# Sequence changes in a minibinder against a Polyphaga chitin-binding protein

A tryptophan on a target loop, large enough to touch two binder helices at once, was the landmark of this site. The target was a chitin-binding type-4 domain-containing protein from Polyphaga, and the binder a three-helix minibinder of 64 residues.

Target sequence: MNLKLTLLLVVCLGVFINKEVNGHGYMIHPPNRASLWRIDWRQPSNYEDNEFFCGGTHVQYVLNGGKCGPCGDNWSDPVPRSNENGGTYGNGLIFVNYTAGEVIPVTSILTANHLGSLHYSLCELTDPSQPETEECFKPLRLADGTASTQLNVRDYQVISLVKLPDDFACDRCVLRWHYRTGNSWGDCPDGSGGVGCGDQEVFRSCADIRILPKDSDVPNPPEVPVVSTEPPPPPSQPPVEPDSSEETDSEEYELVCHYKPKSRKTHVEDVKKILLNP

Starting design: MSDPASEEFHRLIREYKAEAEGNLSAEEVEFFLNAAERMDREGPPYLPAFEIQLEQLRRARAAR

Co-folded model of the target and the binder:
């Protein structure tokens, strides 16, 4: 057996295994900071907006003592972290106004459903020049008075009816979506073992919202449609280029484990023709 | 080259242009050129986001 081929296969498998651990879900409405590009074409793309998992369970629970960035980043990342106010995706854009005391529909996309539950919390961002902190977030209840939305095995798109506090308004609030998965074995509080107990994988999304006073007549911006063409095809999943067995035996072969589309520049040229054609 | 995603992308642009009777704003032209660059760079995975963005553009046009 060729040792260099064996090492190459191991490296490729390692990359694919890491990708398979990623991507469980996100809040799409209200649109979370990392997903704004999906509705606002001026925003930077992020195909990994379903991957804000605190850096992974080893990073979260072993290296960071269970801590997660308030918006799902790795706790150890420099503040402001990418999904925090002032980070790459935290630019303060508000697409939805709500009203104090409103029951709001919050839409989640679960790109890999690992059961468990969805939890919501609210932070008033009183100093918009600073990122939100963990202690700012106050838990919200659902309209039925329960604390969380429980996930079923076939859930892909889930709507939670979240109750906003009565008599509370804010110019800038952060709504946090918190997904605690429920598919890992762990120690339950009663001393038993069980699936969904103990340390679980966590995902977070943060959305900037405004909450108007109850007596306000300010209309909401137009609602953003949620297109049910999701799940998207795996983005950037390479079309098996290179092959697992690699097409060459040369040591000069460079393994590329990312998507390489056939760049023909045909779309730019074709679109120009479409736009100019009477 | 019968890439289904590319055919749908171009079809949607032609459809929008026809709805606008060829009267596209500078913003609309900028959007379509940006979308074409994203299709070239990011490929078919961009198409679902393009459809959402296009619907937003259509609503904005209808409100004018």
């Amino acid at each position: 057996m060729n040792l260099k081929l064996t090492l190459l296969l191991v490296v490729c498998l390692g990359v694919f295994i890491n990708k398979e651990v990623n991507g469980h879900g996100y809040m799409i409405h209200p649109p979370n900071r990392a997903s704004l590009w999906r509705i606002d074409w001026r925003q930077p793309s992020n195909y990994e907006d379903n991957e804000f998992f605190c850096g992974g369970t080893h990073v979260q629970y072993v290296l960071n003592g269970g801590k997660c960035g308030p918006c799902g980043d790795n706790w150890s990342d420099p503040v402001p972290r990418s999904n925090e106010n002032g980070g790459t995706y935290g630019n303060g854009l508000i697409f939805v106004n709500y009203t104090a005391g409103e029951v709001i529909p919050v839409t989640s996309i679960l790109t890999a459903n690992h059961l468990g539950s969805l939890h919501y919390s609210l932070c008033e961002l009183t100093d918009p020049s600073q990122p939100e902190t963990e202690e700012c977030f106050k838990p919200l209840r659902l309209a039925d008075g329960t604390a969380s939305t429980q996930l079923n095995v076939r859930d892909y798109q889930v709507i939670s009816l979240v109750k906003l506090p009565d008599d509370f308004a804010c110019d800038r609030c952060v709504l946090r979506w918190h997904y605690r998965t429920g598919n890992s074995w762990g120690d339950c509080p009663d001393g038993s073992g069980g699936v969904g107990c103990g340390d679980q994988e966590v995902f977070r999304s943060c959305a900037d919202i405004r909450i108007l006073p109850k007596d306000s007549d300010v209309p909401n911006p137009p609602e953003v449609p949620v297109v049910s063409t999701e799940p998207p095809p795996p983005p950037s999943q390479p079309p098996v280029e290179p092959d697992s067995s690699e097409e060459t035996d040369s040591e000069e072969y460079e393994l590329v484990c990312h998507y390489k589309p056939k760049s023909r520049k045909t779309h730019v040229e074709d679109v120009k023709k479409i736009l100019l054609n009477p | 080259m019968s890439d289904p995603a590319s055919e749908e992308f171009h079809r949607l642009i032609r459809e929008y242009k026809a709805e606008a009777e060829g009267n596209l704003s500078a913003e609309e032209v900028e959007f379509f050129l940006n979308a074409a660059e994203r299709m070239d760079r990011e490929g078919p995975p961009y198409l679902p986001a393009f459809e959402i963005q296009l619907e937003q553009l259509r609503r904005a046009r209808a409100a004018r």

That tryptophan, target W41, lay against binder helices 2 and 3, within a patch running from W37 to Y47. Binder helices 1 and 2 met a second patch, the target helix that begins at H267. All structures and binding effects here were computed rather than measured, and may be mistaken.

1. The first mutant was F31L/M39F, and its predicted affinity fell far below that of the start. Binder F31 had rested against target W41, and binder M39 against target H267, so both patches were altered together. The mutant could not be placed reliably on the target, leaving no contacts to show which substitution mattered. Neither was kept.

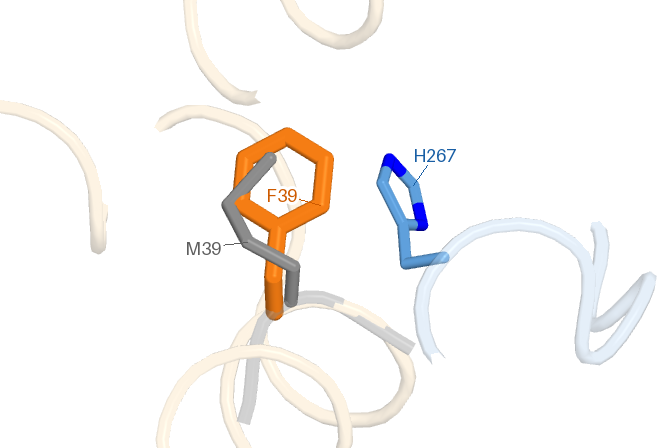
M39F near target H267, laid onto the earlier pose, with the old side chain gray, the new one orange and the target blue. The close-ups each come from a single predicted structure, whose polar contacts are dashed; the text follows the consensus of the predictions, so the two can differ.

2. As a result of F31W/E42K, modelled affinity decreased sharply. Binder W31 did not hold the contact that phenylalanine had made with target W41. Binder E42 had hydrogen-bonded to target S45 and Y47, whereas lysine formed a salt bridge with target E241. The binder shifted, and its E27 lost a salt bridge to target R42. A loosened hold on the W41 loop may explain the result, and the starting design stayed.

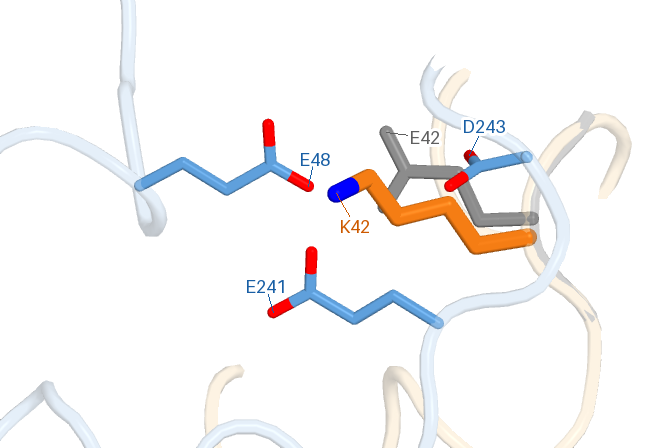
E42K with target E48, E241 and D243, the old binder laid onto the new pose.

3. The H10L/A49E/E51K mutant was predicted to bind worse. Binder L10 still touched target D270 and I274, but no longer H267. Binder position 49 left target W37 for a salt bridge with target R38, while position 51 made no lasting contact in either form. The pose moved and brought the binder's own R38 near target R38, so repulsion may have offset the new bridge. All three substitutions were dropped.

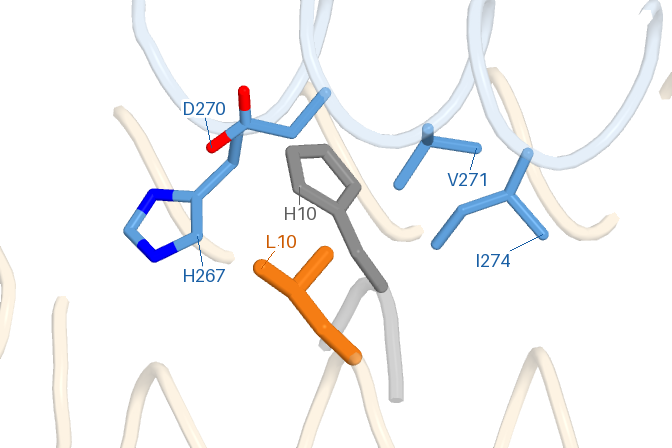
H10L with target H267, D270, V271 and I274.

4. E42M/P44A was evaluated for its effect on binding, and the prediction was favorable. At binder position 42, hydrogen bonds to target S45 and Y47 gave way to methionine lying against target W37 and Y47. A flexible, nonpolar side chain plausibly suits these rings better than a charge, which is costly to bury. Binder R38 also gained contacts with both rings. Position 44 had no stable target contact before or after, although removing proline could have helped its helix. This became the best design so far.

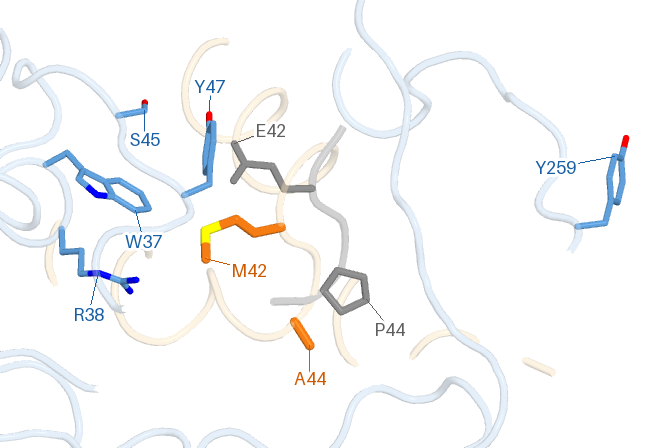
E42M/P44A with target W37, R38, S45 and Y47.

5. The complex bearing E37Q/R38A was expected to be about as tight as that of the best design so far. Binder position 37 only grazed the target in either form. Alanine at 38 still touched target Y47 but gave up arginine's hydrogen bonds to target S45 and the backbone of W41 and Q43. New contacts elsewhere, including a salt bridge from binder R41 to target E48, may have compensated. A well-connected residue can thus be replaceable, though this pair was not adopted.

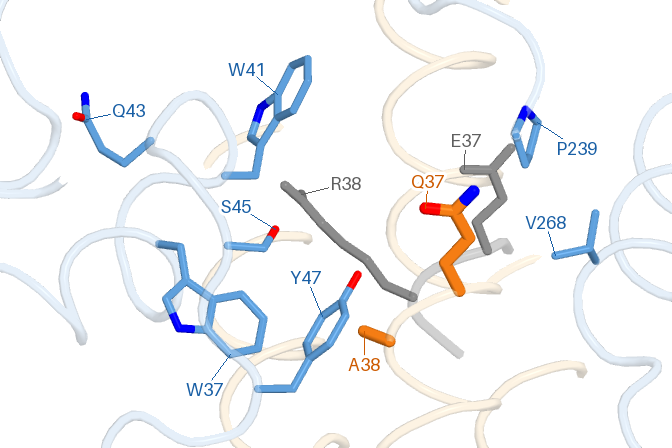
E37Q/R38A with target W37, W41, Q43, S45, Y47 and V268.

6. For A36H/M39F, the computation gave weaker binding. Binder A36 had sat against target H267, V268 and V271. Histidine added backbone hydrogen bonds there, and binder F39 still touched target H267, but the pose shifted and binder S6 and F9 lost hold of that residue. The extra bulk probably displaced helix 1, and the mutant was set aside.

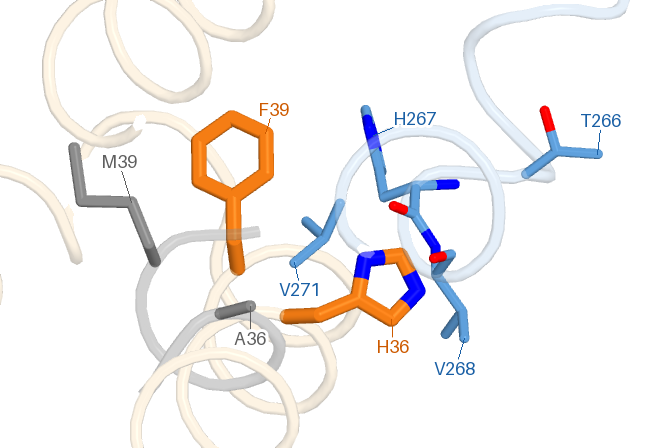
A36H/M39F with target T266, H267, V268 and V271.

7. Next came D40Q/Q53F, for which predicted affinity worsened greatly. Binder D40 had hydrogen-bonded to target H267 and to the backbone at the start of its helix, where a short, negative side chain is a natural partner. Binder Q53 had bonded to the backbone of target W37, which a phenylalanine side chain cannot do. No dependable pose emerged, so either loss could have been responsible, and both substitutions were discarded.

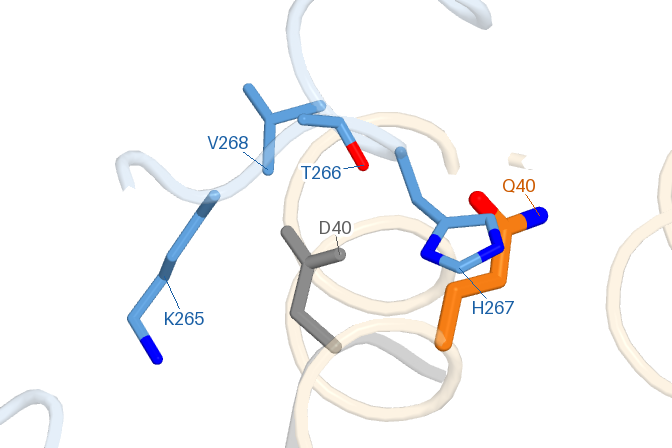
D40Q laid onto the earlier pose, with target K265, T266, H267 and V268.

8. With D3Y/E30R/E37Q, computed affinity held about level. Binder position 3 had no persistent target contact in either form. Binder R30 only brushed target W41, where glutamate had packed, while binder Q37 settled against target V268. These positions appeared tolerant, but the substitutions were not carried forward.

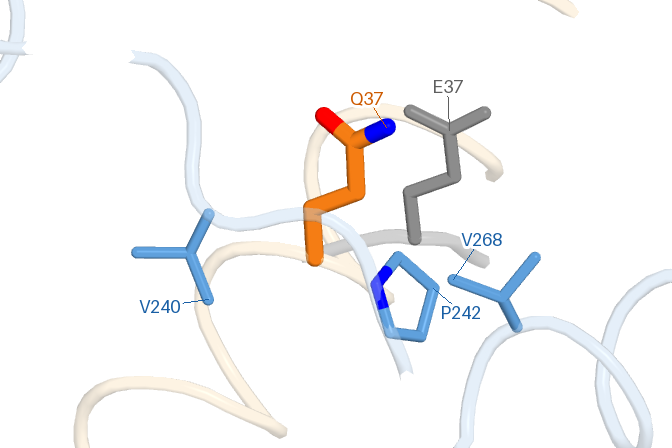
E37Q with target V240, P242 and V268.

9. The N34D/M42Y mutant bound far worse in the prediction. Binder N34 had touched target W41, and aspartate did not, perhaps because a charge is poorly accommodated beside that ring. Binder Y42 reached target Y47 but not W37, whereas methionine had spanned both. The pose changed, and binder R38 lost its bonds to the target loop's backbone. The two effects could not be separated, and neither substitution was retained.

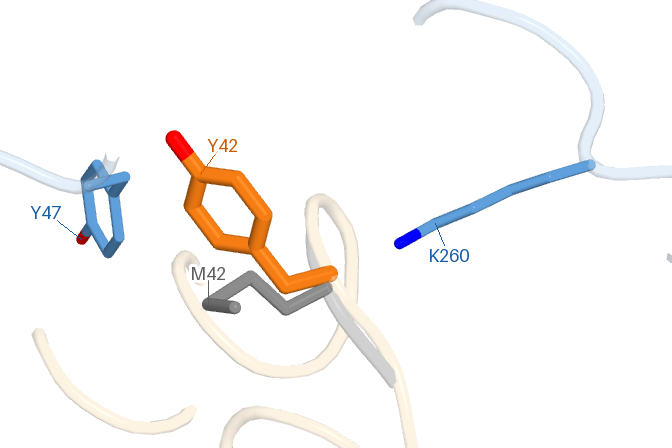
M42Y with target Y47 and K260, the old binder laid onto the new pose.

10. When I52L/Q53R was evaluated, the predicted effect on binding was strongly unfavorable. Binder I52 had nestled against target I39, P225 and V227, while binder Q53 linked the backbone of target W37 with W41. The mutant's placement was too uncertain to interpret. As in mutant 7, replacing Q53 accompanied a large setback, though the altered branching at 52 could also have contributed. The best design so far was unchanged.

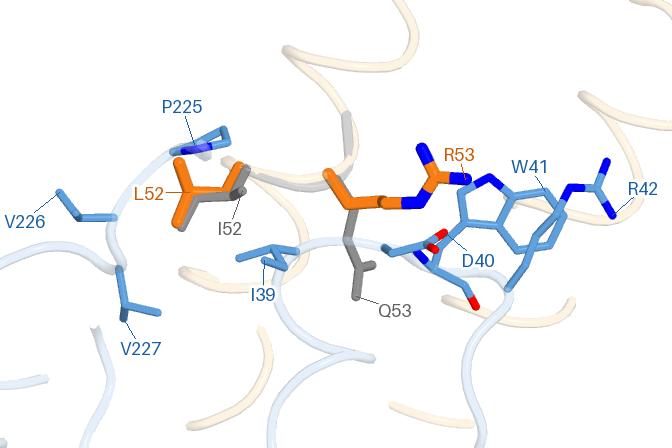
I52L/Q53R laid onto the earlier pose, with target I39, W41, P225 and V227.

11. The complex bearing A36G/R41N was modelled as tighter than that of the best design so far. Binder G36 only skimmed the target helix, and binder N41 touched target Y47 as arginine had. Elsewhere, binder H10 gained a hydrogen bond to target D270, binder V29 met target L275, and binder Q56 bonded to the backbone of target W41, although a few packing contacts disappeared. Glycine usually costs helix stability, but here the extra room may have let the surfaces settle together. Both substitutions were carried forward.

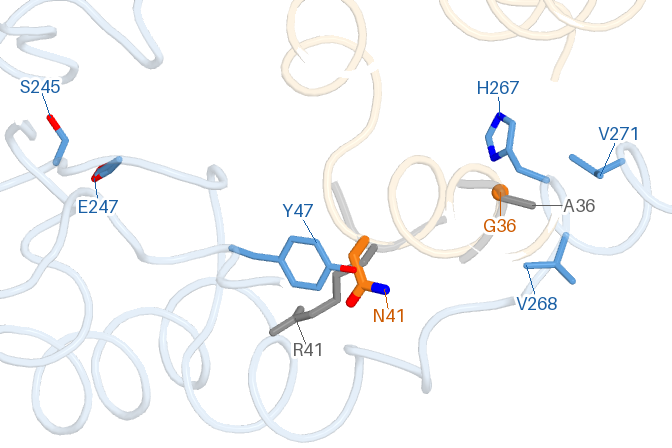
A36G/R41N with target Y47, H267, V268 and V271.

12. For A49D/L57M/A60E, the computation gave tighter binding. Binder D49 added a salt bridge to target R38, which alanine had merely touched. Binder M57 packed against target W41, where leucine had hardly reached, and E60 turned an unengaged binder position into a salt bridge with target R42. Charge pairing and fuller packing may both have helped. The similar bridge in mutant 3 had come with different companions and a shifted pose, so an acid at 49 was no guarantee. This mutant became the best design so far.

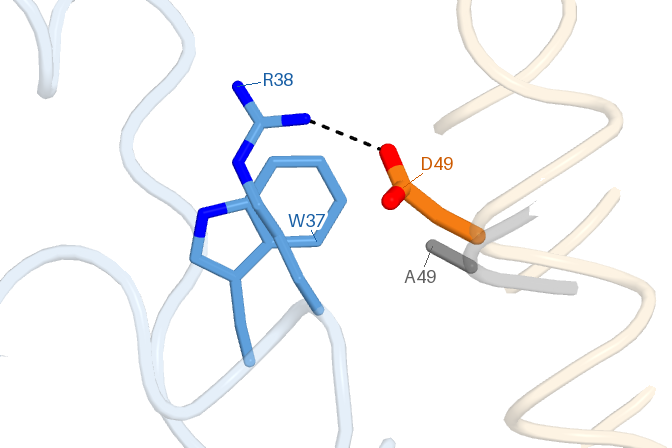
A49D with target W37 and R38.

13. R14A/L33M followed, and predicted affinity was essentially maintained. Binder A14 kept only a trace of arginine's contact with target I274, while binder M33 lay against target V271 and K272 just as leucine had. The first contact seemed dispensable and the second open to a similar nonpolar residue. Neither substitution was taken up.

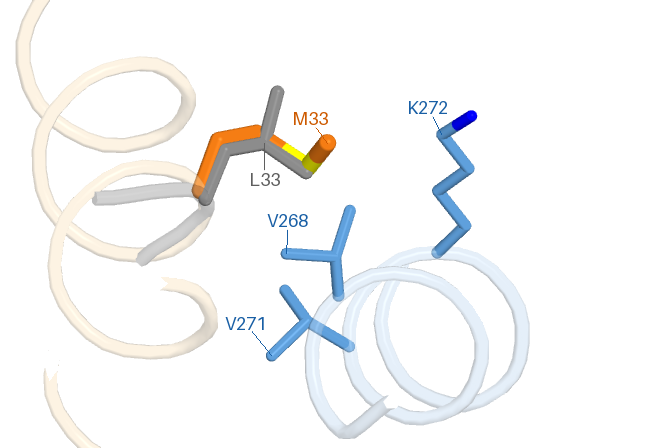
L33M with target V268, V271 and K272.

14. After A44F/P45H, modelled affinity stayed about the same. Binder position 44 still made no lasting contact, and H45 lost proline's contact with target P234. That contact apparently contributed little, and the best design so far stood.

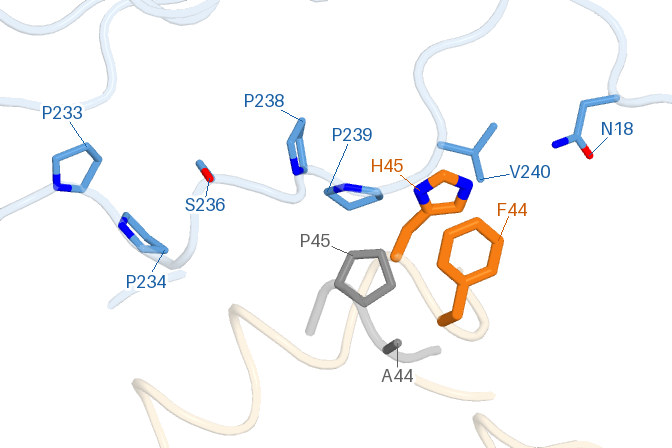
A44F/P45H with target P233, P234, S236 and P238.

15. The E37Q/Q53Y mutant was expected to bind much worse. Binder Q37 still touched target V268, and binder Y53 kept both the bond to the backbone of target W37 and the packing against W41, so these contacts did not explain the drop. Nearby, binder E27 lost contact with target W41, and binder R38 with target W37 and S45. Because E37Q had appeared in two neutral mutants, the bulkier residue at 53 was the likelier cause. The pair was rejected.

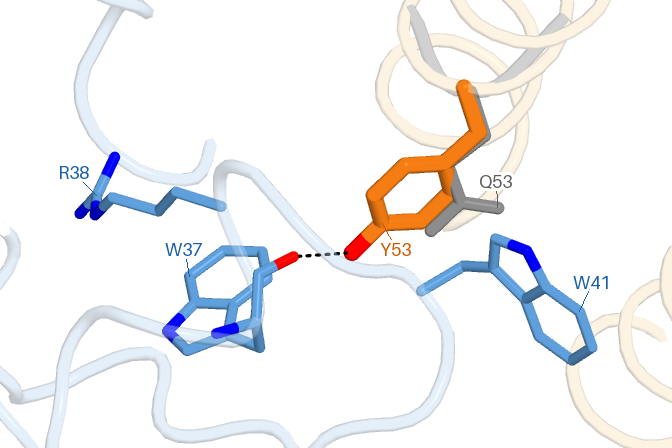
Q53Y with target W37, R38 and W41, the old binder laid onto the new pose.

16. E37L/D40L was assessed for binding, and the forecast was highly unfavorable. Binder E37 had leaned on target V268, and binder D40 had hydrogen-bonded to the side chain and backbone of target H267. A leucine side chain cannot make those bonds, which suggested, together with mutant 7, that aspartate mattered here. No trustworthy pose was available to check this, and the substitutions were dropped.

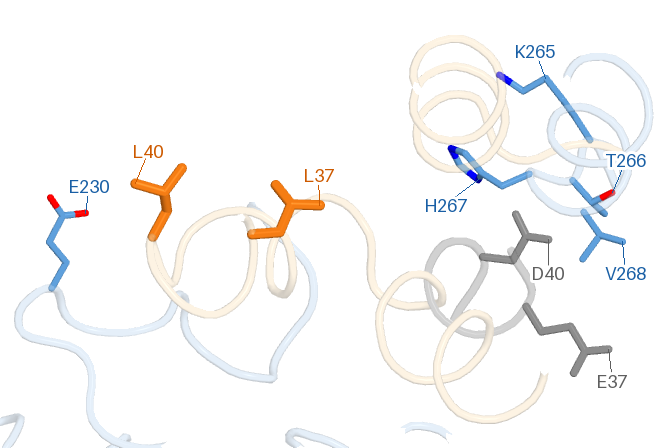
E37L/D40L laid onto the earlier pose, with target K265, T266, H267 and V268.

The best design overall was mutant 12, which carried A36G/R41N/E42M/P44A/A49D/L57M/A60E. It was predicted to bind far better than the start, with a confidently modelled interface.

Final design: MSDPASEEFHRLIREYKAEAEGNLSAEEVEFFLNAGERMDNMGAPYLPDFEIQLEQMRRERAAR

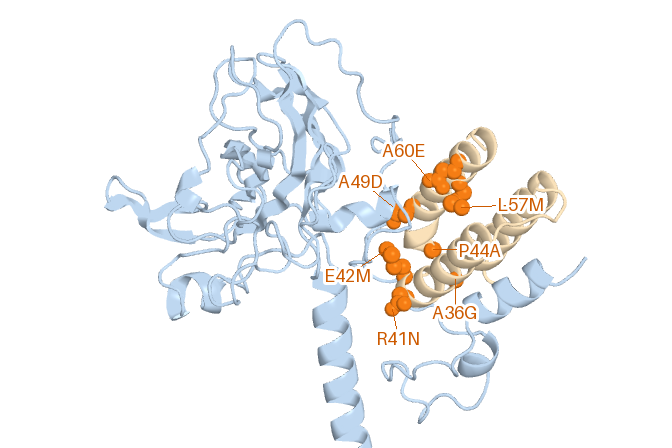
The whole final complex, with the target pale blue, the binder pale orange and the side chains that differ from the start as orange spheres.

At the target helix, the predictions favored aspartate at binder position 40 to hydrogen-bond with target H267, and a very small residue at 36. Binder S6, F9 and M39 surrounded that histidine, while binder H10 and K17 made hydrogen bonds farther along the helix.

At the other patch, they favored enclosing target W41 with binder F31, N34, Q53 and M57, and spanning target W37 and Y47 with methionine at 42. Acidic residues at binder positions 49 and 60 complemented target R38 and R42. Because substitutions always came in groups, each of these preferences remained an inference.

The predictions argued against replacing binder F31, D40 or Q53, adding bulk at 36 and 39, or placing lysine or tyrosine at 42. Changes at binder positions 3, 14, 30, 33, 38, 44 and 45 were tolerated. New salt bridges and hydrogen bonds accompanied gains only when the binder also kept its pose across both patches.